Mutations in a nanobody designed against Helicobacter diaminopimelate epimerase

The target was diaminopimelate epimerase from Helicobacter, with the sequence: MQFIKYSSSGNDFLVFHTDVCDNGTRASLARRVCERHNGIGADGMVVLIPAKNVDYAYEWEFYNADGSRAKMCGNASRSVGHYAYTEGIAPRTHCFLSEVGLIGIELDKDDTTLVQSDLGVYTLIQEHIIESNPYGVDSWSLLDTGVPHLVGFVECENALPTKRDTILRDLRVKYNANITLVCVGAERIEYMTYERGVEDITLACGTGAAAAFVLALRNGLCENKAVLIPPSKETLWLSLGVDSHILFKGEVKRIARCDWFLGE

The starting binder was a nanobody, numbered sequentially along its chain: EVQLQASGGGLVQAGGSLRLSCAASRSDFSIYSSGWYRQAPGKQRELVASIFPNGDTNYPDSVKGRFAISRDNAENTVYLQMNSLKPEDTAVYYCNTRRGLRAEFWGQGTQVTVSS

Computed backbone of the complex, before any changes:
């Protein structure tokens, strides 16, 4: 069987489509193909399946490398959107159904490697949180952009952490949330996220970019669109769409077509 | 149910051109996309052109700039113009129409043979 390997912001996925219902074997398939040494290697496997009605182009089955089902990933949605377009399944602009609802996709008309996904709306949980820290954060905000983030703003002359530390871990545990630090420059916003479950700083957290953007916008530090720079140093574009939906745009890399020989 | 009939294949010299046609028994191009696929012996079927309801087209790099897909609503017909043909383009060519992954219909194939 054939997979297309994608990378979006350093998150790699094995993608294929089928009209065959899962018979309980796809979790095992995901573990086998995602395995780095005996498989193809990826962070997850995404399967496009037929839509149940005319309101969207397809649905997905999204598996983590351990075979567990995932609900949403902005990086995976961008890869899947590019896959659907290049495979003739959907046009540049479409939507698909995930476990968290409809996901909007738009490939850039001039450069189809730039893919925008609609991350939906955010929920502000708490503001004005005071936590002692070495980063210079005076107050934190807790919000949900698909997963919870504790967000603090720092002066850009102070470098953002590049390595995990015990303060990030302790905050993550205390709030049961990702920890996102943000500095707002004249032309771009830099951020990093200590990600729950990974327990480390990740290369480009999409929900973290969303959290940084909406709080910068709420605090009057940017307009309704901004350039964000994650630890990977790639360029991400965030904007606010209709009904205050957060739009997340970045490069998608179609890495390889893979023929899998070891069966389903 | 939609019935599709692909035609226009044949034998052509390298560097030549062919135009394939895919007549549909009925079609609504405002809803359904159309595609041309090819399959060489011992190989997987591959997409060579798509046209979506909004008029967007898509081509793999192997044929981009040489192949062009188009459609005619009045004739319920999709076309594939193939220029600068190469021996590697030798395959059975199929057309399809679909709505995402939900409704997919295939035509019978037409043989294209490109001699060196």
């Amino acid at each position: 069987m054939q997979f297309i390997k994608y990378s979006s912001s350093g998150n790699d996925f094995l993608v294929f489509h089928t009209d065959v219902c899962d018979n309980g074997t796809r979790a095992s398939l995901a573990r086998r193909v995602c395995e780095r040494h005996n498989g193809i290697g990826a962070d997850g496997m995404v399967v496009l399946i037929p839509a149940k009605n005319v309101d969207y182009a397809y649905e997905w089955e999204f598996y983590n490398a351990d075979g567990s089902r995932a609900k949403m990933c902005g990086n995976a949605s961008r890869s899947v959107g590019h896959y659907a377009y290049t495979e003739g399944i959907a046009p540049r602009t479409h939507c698909f159904l995930s476990e968290v609802g409809l996901i909007g996709i738009e490939l850039d008309k001039d450069d189809t490697t730039l893919v925008q996904s609609d991350l939906g709306v955010y929920t502000l949980i708490q503001e004005h949180i005071i936590e002692s820290n070495p980063y210079g954060v005076d107050s934190w905000s807790l919000l949900d952009t698909g997963v919870p983030h504790l967000v603090g703003f720092v002066e850009c002359e102070n470098a953002l952490p590049t390595k995990r530390d015990t303060i990030l871990r302790d905050l993550r545990v205390k709030y049961n949330a990702n920890i996102t630090l943000v500095c707002v420059g004249a032309e771009r916003i830099e951020y990093m996220t200590y990600e729950r479950g990974v327990e480390d700083i990740t290369l480009a957290c999409g929900t973290g970019a969303a959290a940084a953007f909406v709080l910068a916008l709420r605090n009057g530090l940017c307009e309704n669109k901004a350039v964000l720079i994650p630890p990977s140093k790639e360029t991400l574009w965030l904007s606010l769409g209709v009904d205050s939906h957060i739009l997340f745009k970045g490069e998608v890399k179609r890495i390889a077509r893979c023929d899998w020989f070891l069966g389903e | 149910e939609v019935q599709l009939q692909a035609s226009g294949g044949g034998l052509v010299q390298a560097g030549g051109s062919l135009r394939l046609s895919c007549a549909a028994s009925r079609s609504d191009f405002s809803i359904y996309s159309s595609g041309w696929y090819r399959q060489a012996p011992g190989k997987q079927r591959e997409l060579v052109a798509s046209i979506f309801p909004n008029g967007d087209t898509n081509y793999p790099d192997s044929v981009k700039g040489r192949f062009a897909i188009s459609r005619d609503n009045a004739e319920n017909t999709v076309y594939l113009q193939m220029n600068s043909l190469k021996p590697e383009d030798t395959a059975v060519y199929y057309c399809n129409t679909r709505r995402g992954l939900r409704a997919e219909f295939w035509g019978q194939g037409t043989q294209v043979t490109v001699s060196s």

All structures and binding effects described here were predicted by computation rather than measured.

Step 1 tested valine in place of Gly100, in the binder's CDR3, and in silico it looked like a large downgrade. The glycine had only grazed target Ile89, and the variant could not be placed on the target with confidence. A branched side chain may have crowded the loop or restricted its backbone. The starting design remained the current lead.

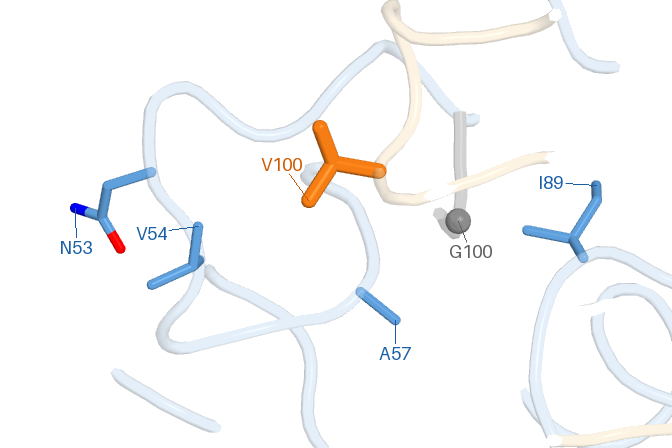
Valine in place of Gly100, laid onto the earlier design's pose near target Asn53, Val54, Ala57 and Ile89, with the old side chain gray, the new one orange and target residues blue. The close-ups each come from a single predicted structure, whose polar contacts are dashed; only those that persist from model to model count as bonds in the text.

In step 2, with glutamine in place of Asp56 in CDR2, predicted affinity fell far below that of the current lead. The aspartate had been in light contact with target Pro91 and Arg92, whereas the variant had no reliable binding pose. Glutamine removed a negative charge beside the arginine, which may have mattered even at that distance. The mutation was dropped.

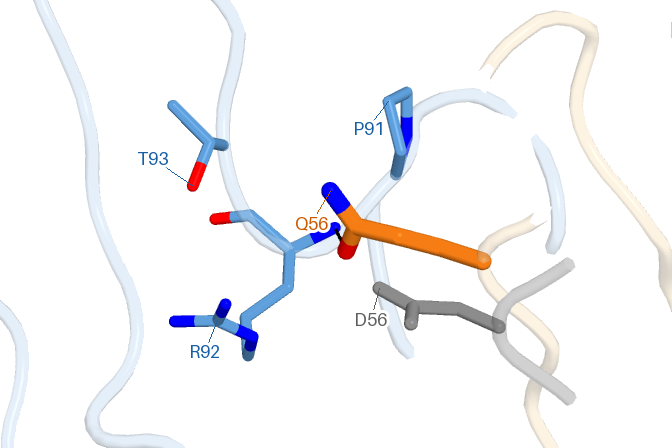
Glutamine in place of Asp56, with target Pro91, Arg92 and Thr93.

Step 3 assessed isoleucine in place of Arg98 in CDR3, and the computed verdict was a heavy loss. The arginine had brushed target Glu87, Gly88 and Ile89; without it, no dependable complex emerged. Isoleucine is shorter, uncharged and unable to hydrogen-bond through its side chain, so it probably suited the glutamate and nearby backbone carbonyls poorly. Arg98 was retained.

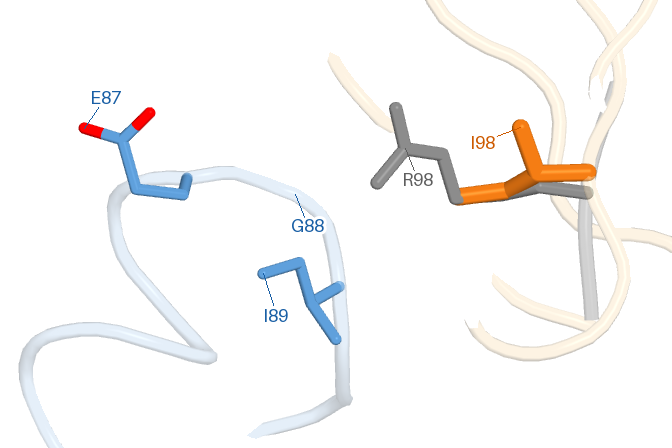
Isoleucine in place of Arg98, with target Glu87, Gly88 and Ile89.

For phenylalanine in place of Gly100, in step 4, the predicted change in binding was essentially nil. Where glycine had just reached target Ile89, the ring lay against target Tyr56, Ala57 and Ala90, and binder Arg98 gained packing with target Ile89. Size alone therefore could not explain the valine result. The new contacts may have offset a cost of giving up glycine, and the current lead was unchanged.

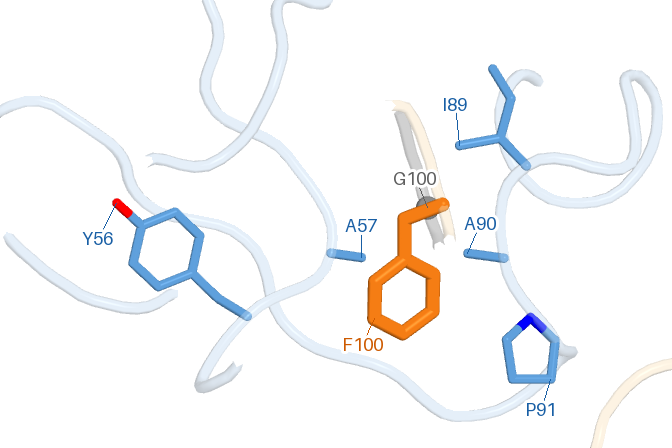
Phenylalanine in place of Gly100, with target Tyr56, Ala57, Ile89, Ala90 and Pro91.

Step 5 checked lysine in place of Asn58 in CDR2, which appeared in the model to be a severe downgrade. The asparagine had rested against target Tyr85 and hydrogen-bonded to its backbone. The lysine variant yielded no trustworthy pose, suggesting that a long, charged chain could not reproduce the close fit of the short amide. It was not carried forward.

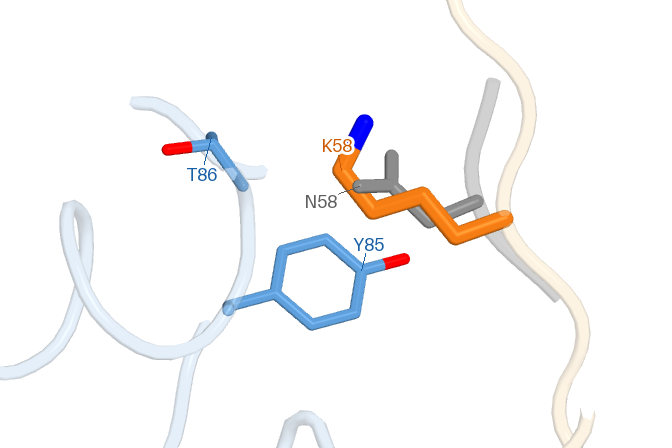
Lysine in place of Asn58, with target Tyr85 and Thr86.

In step 6, glutamate in place of Asp56 improved predicted affinity over the current lead. Aspartate had been only at the edge of contact with target Arg92, but glutamate packed against it, formed a salt bridge with it and hydrogen-bonded to its backbone. Elsewhere, binder Tyr37 gained a hydrogen bond to the backbone of target Glu87, binder Gln44 met target Gln2, and binder Arg98 settled against target Ile89, while binder Thr57 lost its backbone hydrogen bond to target Tyr85.

Since glutamine has the same length and had fared badly, the position seemed to need both the negative charge and the extra methylene of reach. The Glu56 variant became the current lead.

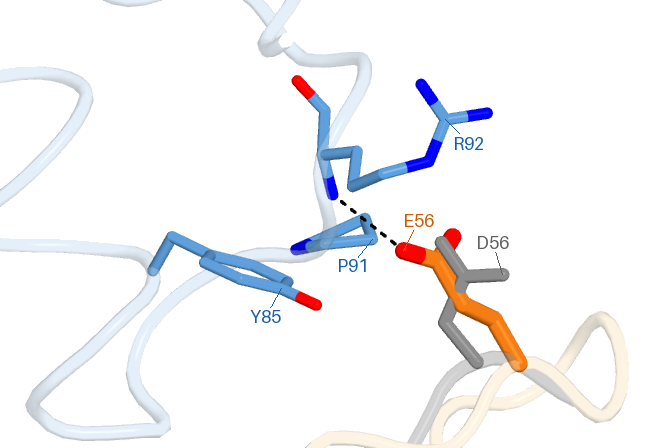
Glutamate in place of Asp56, with target Tyr85, Pro91 and Arg92.

Step 7 evaluated lysine in place of Arg102 in CDR3, and the result was a large predicted loss. Arginine had packed against target Asn53 and Val54, while lysine only skimmed target Pro50, Ala51 and Lys52. Binder Leu101 also lost its backbone hydrogen bond with target Ala57 and its contact with target Tyr58, although binder Glu56 gained packing with target Pro91. Charge was conserved, so the broad, flat guanidinium group may have been what supported the loop. The mutation was discarded.

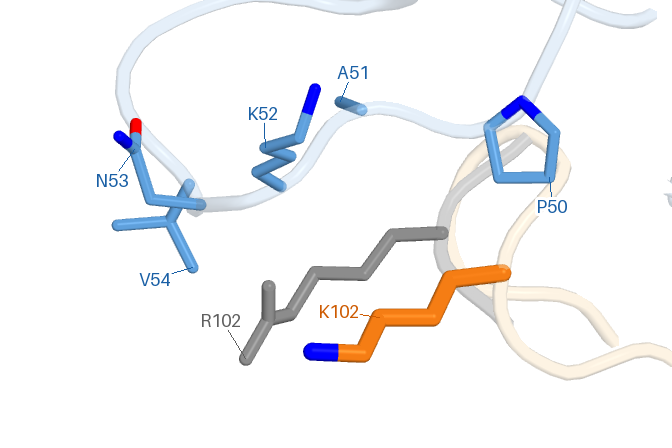
Lysine in place of Arg102, with target Pro50, Ala51, Lys52, Asn53 and Val54.

With leucine in place of Ser33 in CDR1, in step 8, modelled binding decreased sharply. The serine had made only marginal contact with target Gly88, and the variant's position on the target was uncertain. A glycine lets a partner approach the backbone closely, so there may have been no room for leucine. Ser33 stayed.

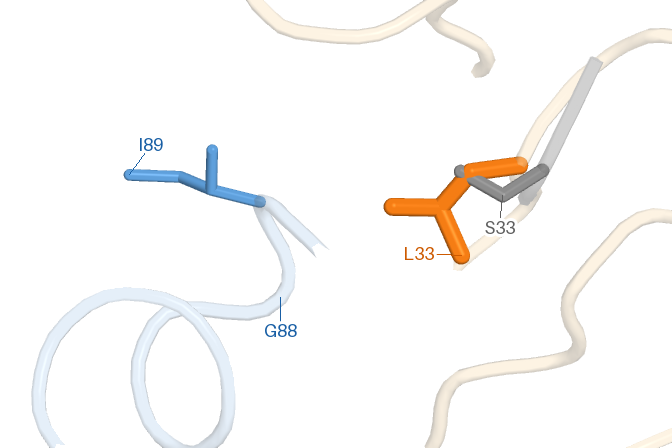
Leucine in place of Ser33, with target Gly88 and Ile89.

Step 9 examined isoleucine in place of Thr57 in CDR2, and in silico this looked like an upgrade. Both residues had only slight contact with target Tyr85, and the one addition was packing between binder Glu56 and target Pro91. Direct contacts at position 57 did not explain the gain, which may have come from a small adjustment of the loop. This variant, carrying Glu56 and Ile57, became the current lead.

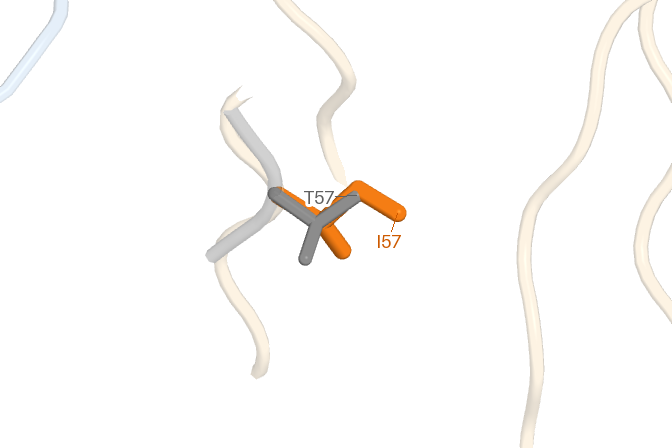
Isoleucine in place of Thr57, with no target residue close enough to be drawn.

In step 10, leucine in place of Gly100 brought a steep decline in predicted affinity from the current lead. Glycine had lightly touched target Ala57 and Ile89, and leucine packed against Ala57. Binder Arg98 gained a hydrogen bond to the backbone of target Gly88, but binder Arg102 lost one to the backbone of target Lys52. Leucine may have disturbed CDR3 without making the wider contacts seen with phenylalanine. It was not adopted.

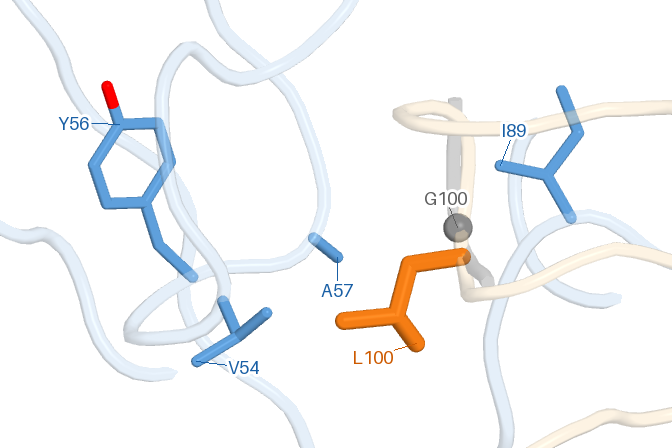
Leucine in place of Gly100, with target Val54, Tyr56, Ala57 and Ile89.

Step 11 assessed leucine in place of Ile57, and the computed verdict was neutral. Like isoleucine, leucine scarcely reached target Tyr85. The two isomers appeared interchangeable at this peripheral position, so the earlier gain probably did not depend on a precise side-chain shape. The current lead kept Ile57.

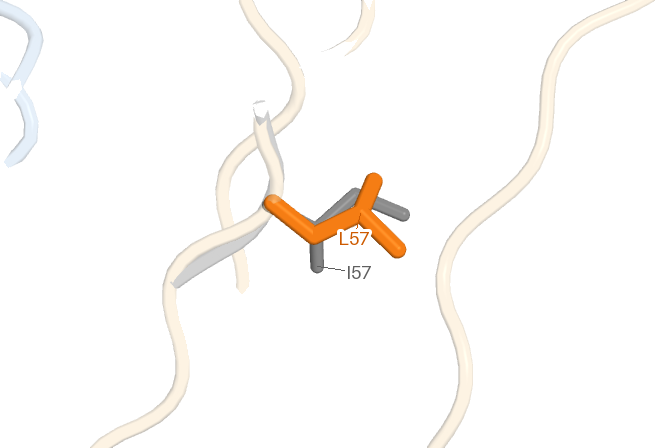
Leucine in place of Ile57, with no target residue near enough to appear.

For valine in place of Leu101 in CDR3, in step 12, the predicted change in binding was a large decrease. Leucine had sat among target His17, Leu48, Ile49, Tyr58 and Ile89, with a backbone-to-backbone hydrogen bond to target Ala57. Valine kept most of these neighbours and added target Thr18 and Pro50, but lost Tyr58 and the hydrogen bond. Binder Arg102 shifted from target Lys52 and Asn53 toward Pro50, and binder Arg98 lost its packing with target Ile89. The shorter side chain seemed to reach this largely hydrophobic patch only by displacing the loop, and Leu101 was retained.

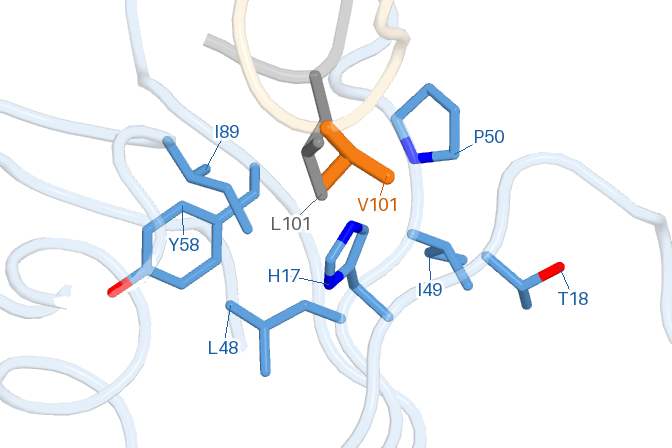
Valine in place of Leu101, with target His17, Thr18, Leu48, Ile49, Pro50, Tyr58 and Ile89.

Step 13 checked aspartate in place of Gly100, which the model showed as a major downgrade. Unlike glycine, which had grazed target Ala57 and Ile89, aspartate held no consistent target contact. Binder Arg99 left target Val54, and binder Leu101 lost its hydrogen bond with target Ala57 and its packing with target Tyr58. New contacts from binder Arg98 to the target Gly88 backbone and from binder Arg102 to target Pro50 did not compensate. A carboxylate was probably ill suited to these nonpolar surroundings, and glycine stayed.

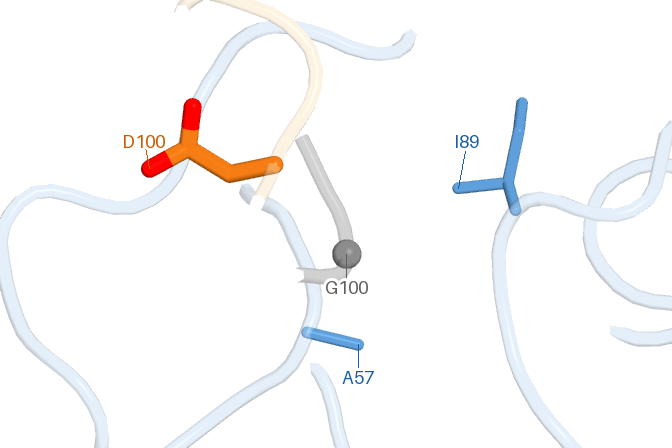
Aspartate in place of Gly100, with target Ala57 and Ile89.

In step 14, asparagine in place of Ser50 in CDR2 left predicted affinity far below the current lead. Either residue only brushed target Gly88, but the surrounding interface shifted. Binder Phe52 gained packing with target Tyr85, and binder Arg98 hydrogen-bonded to the backbones of target Glu87 and Gly88. Meanwhile, binder Leu47 lost target Gly88, binder Arg99 lost target Val54, and binder Leu101 lost its hydrogen bond with target Ala57. As at position 33, a larger residue facing Gly88 may have forced the binder out of position. The mutation was dropped.

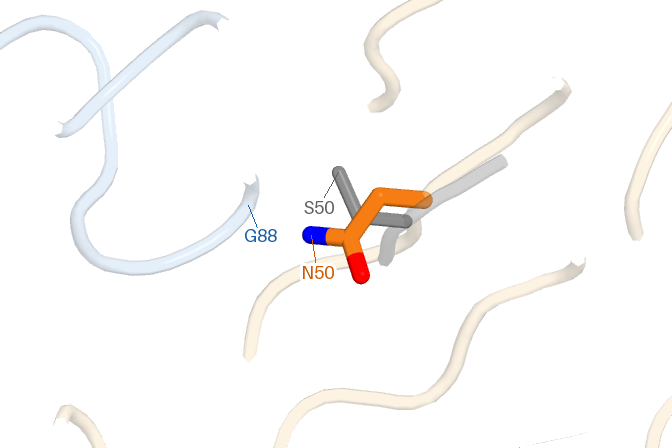
Asparagine in place of Ser50, with target Gly88.

Step 15 evaluated phenylalanine in place of Arg102, and the outcome was a predicted gain. Arginine had hydrogen-bonded to the backbone of target Lys52 and packed against target Asn53 and Val54. The ring gave up that bond but lay along the whole stretch from target Ala51 to Val54. Together with the lysine result, this suggested that a broad, flat group mattered more here than a positive charge. Phe102 joined Glu56 and Ile57 in the current lead.

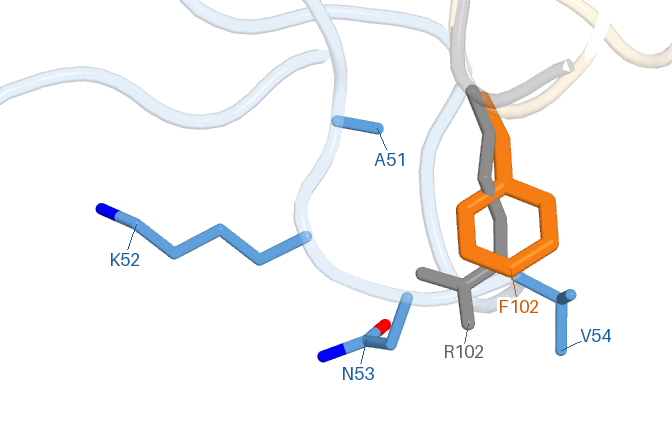
Phenylalanine in place of Arg102, with target Ala51, Lys52, Asn53 and Val54.

With isoleucine in place of Phe102, in step 16, modelled binding decreased. Isoleucine kept contact with target Ala51, Asn53 and Val54 but no longer packed against Lys52, while binder Leu101 picked up target Pro50. Hydrophobicity alone appeared insufficient, probably because the smaller, branched side chain covered less of the loop. Phe102 was retained.

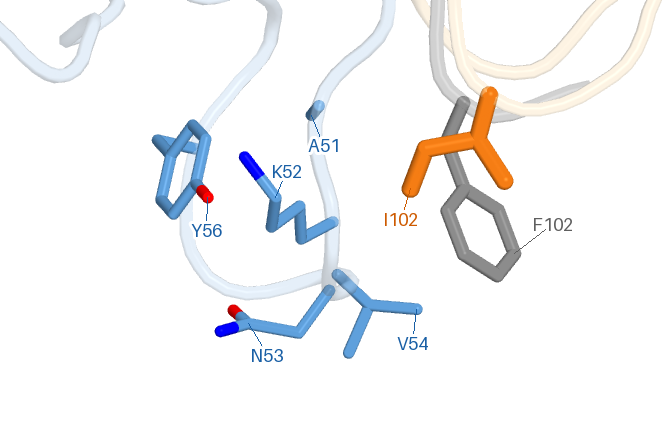
Isoleucine in place of Phe102, with target Ala51, Lys52, Asn53, Val54 and Tyr56.

The best design overall carried glutamate in place of Asp56, isoleucine in place of Thr57 and phenylalanine in place of Arg102. It was predicted to bind far better than the starting design, with a confidently modelled interface. Its sequence was: EVQLQASGGGLVQAGGSLRLSCAASRSDFSIYSSGWYRQAPGKQRELVASIFPNGEINYPDSVKGRFAISRDNAENTVYLQMNSLKPEDTAVYYCNTRRGLFAEFWGQGTQVTVSS

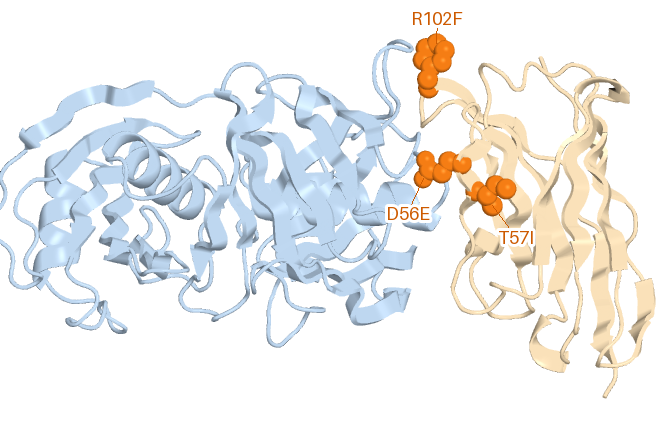
The whole final complex, with the target pale blue, the binder pale orange and the side chains that differ from the start as orange spheres.

Taken together, the predictions favored a binder that engaged two neighbouring parts of the target. In CDR3, they favored leucine at position 101, reaching target His17, Leu48, Ile49, Tyr58 and Ile89 while its backbone paired with Ala57, and a flat aromatic ring at 102 along target Ala51 to Val54. Along target Tyr85 to Arg92, they favored a long acidic side chain at binder position 56 for Arg92, asparagine at 58 for Tyr85, and arginine at 98 beside Gly88 and Ile89. Isoleucine or leucine served equally at 57. Binder Tyr37, Gln44, Leu47, Phe52 and Arg99 also contacted the target but were not varied.

The predictions disfavored enlarging the binder's serines at 33 and 50 opposite target Gly88, shortening Leu101, removing the charge at 56, and placing lysine at 58 or 102 or isoleucine at 98 or 102. At position 100 they supported keeping glycine: phenylalanine was tolerated without benefit, whereas valine, leucine and aspartate were all predicted to weaken binding greatly.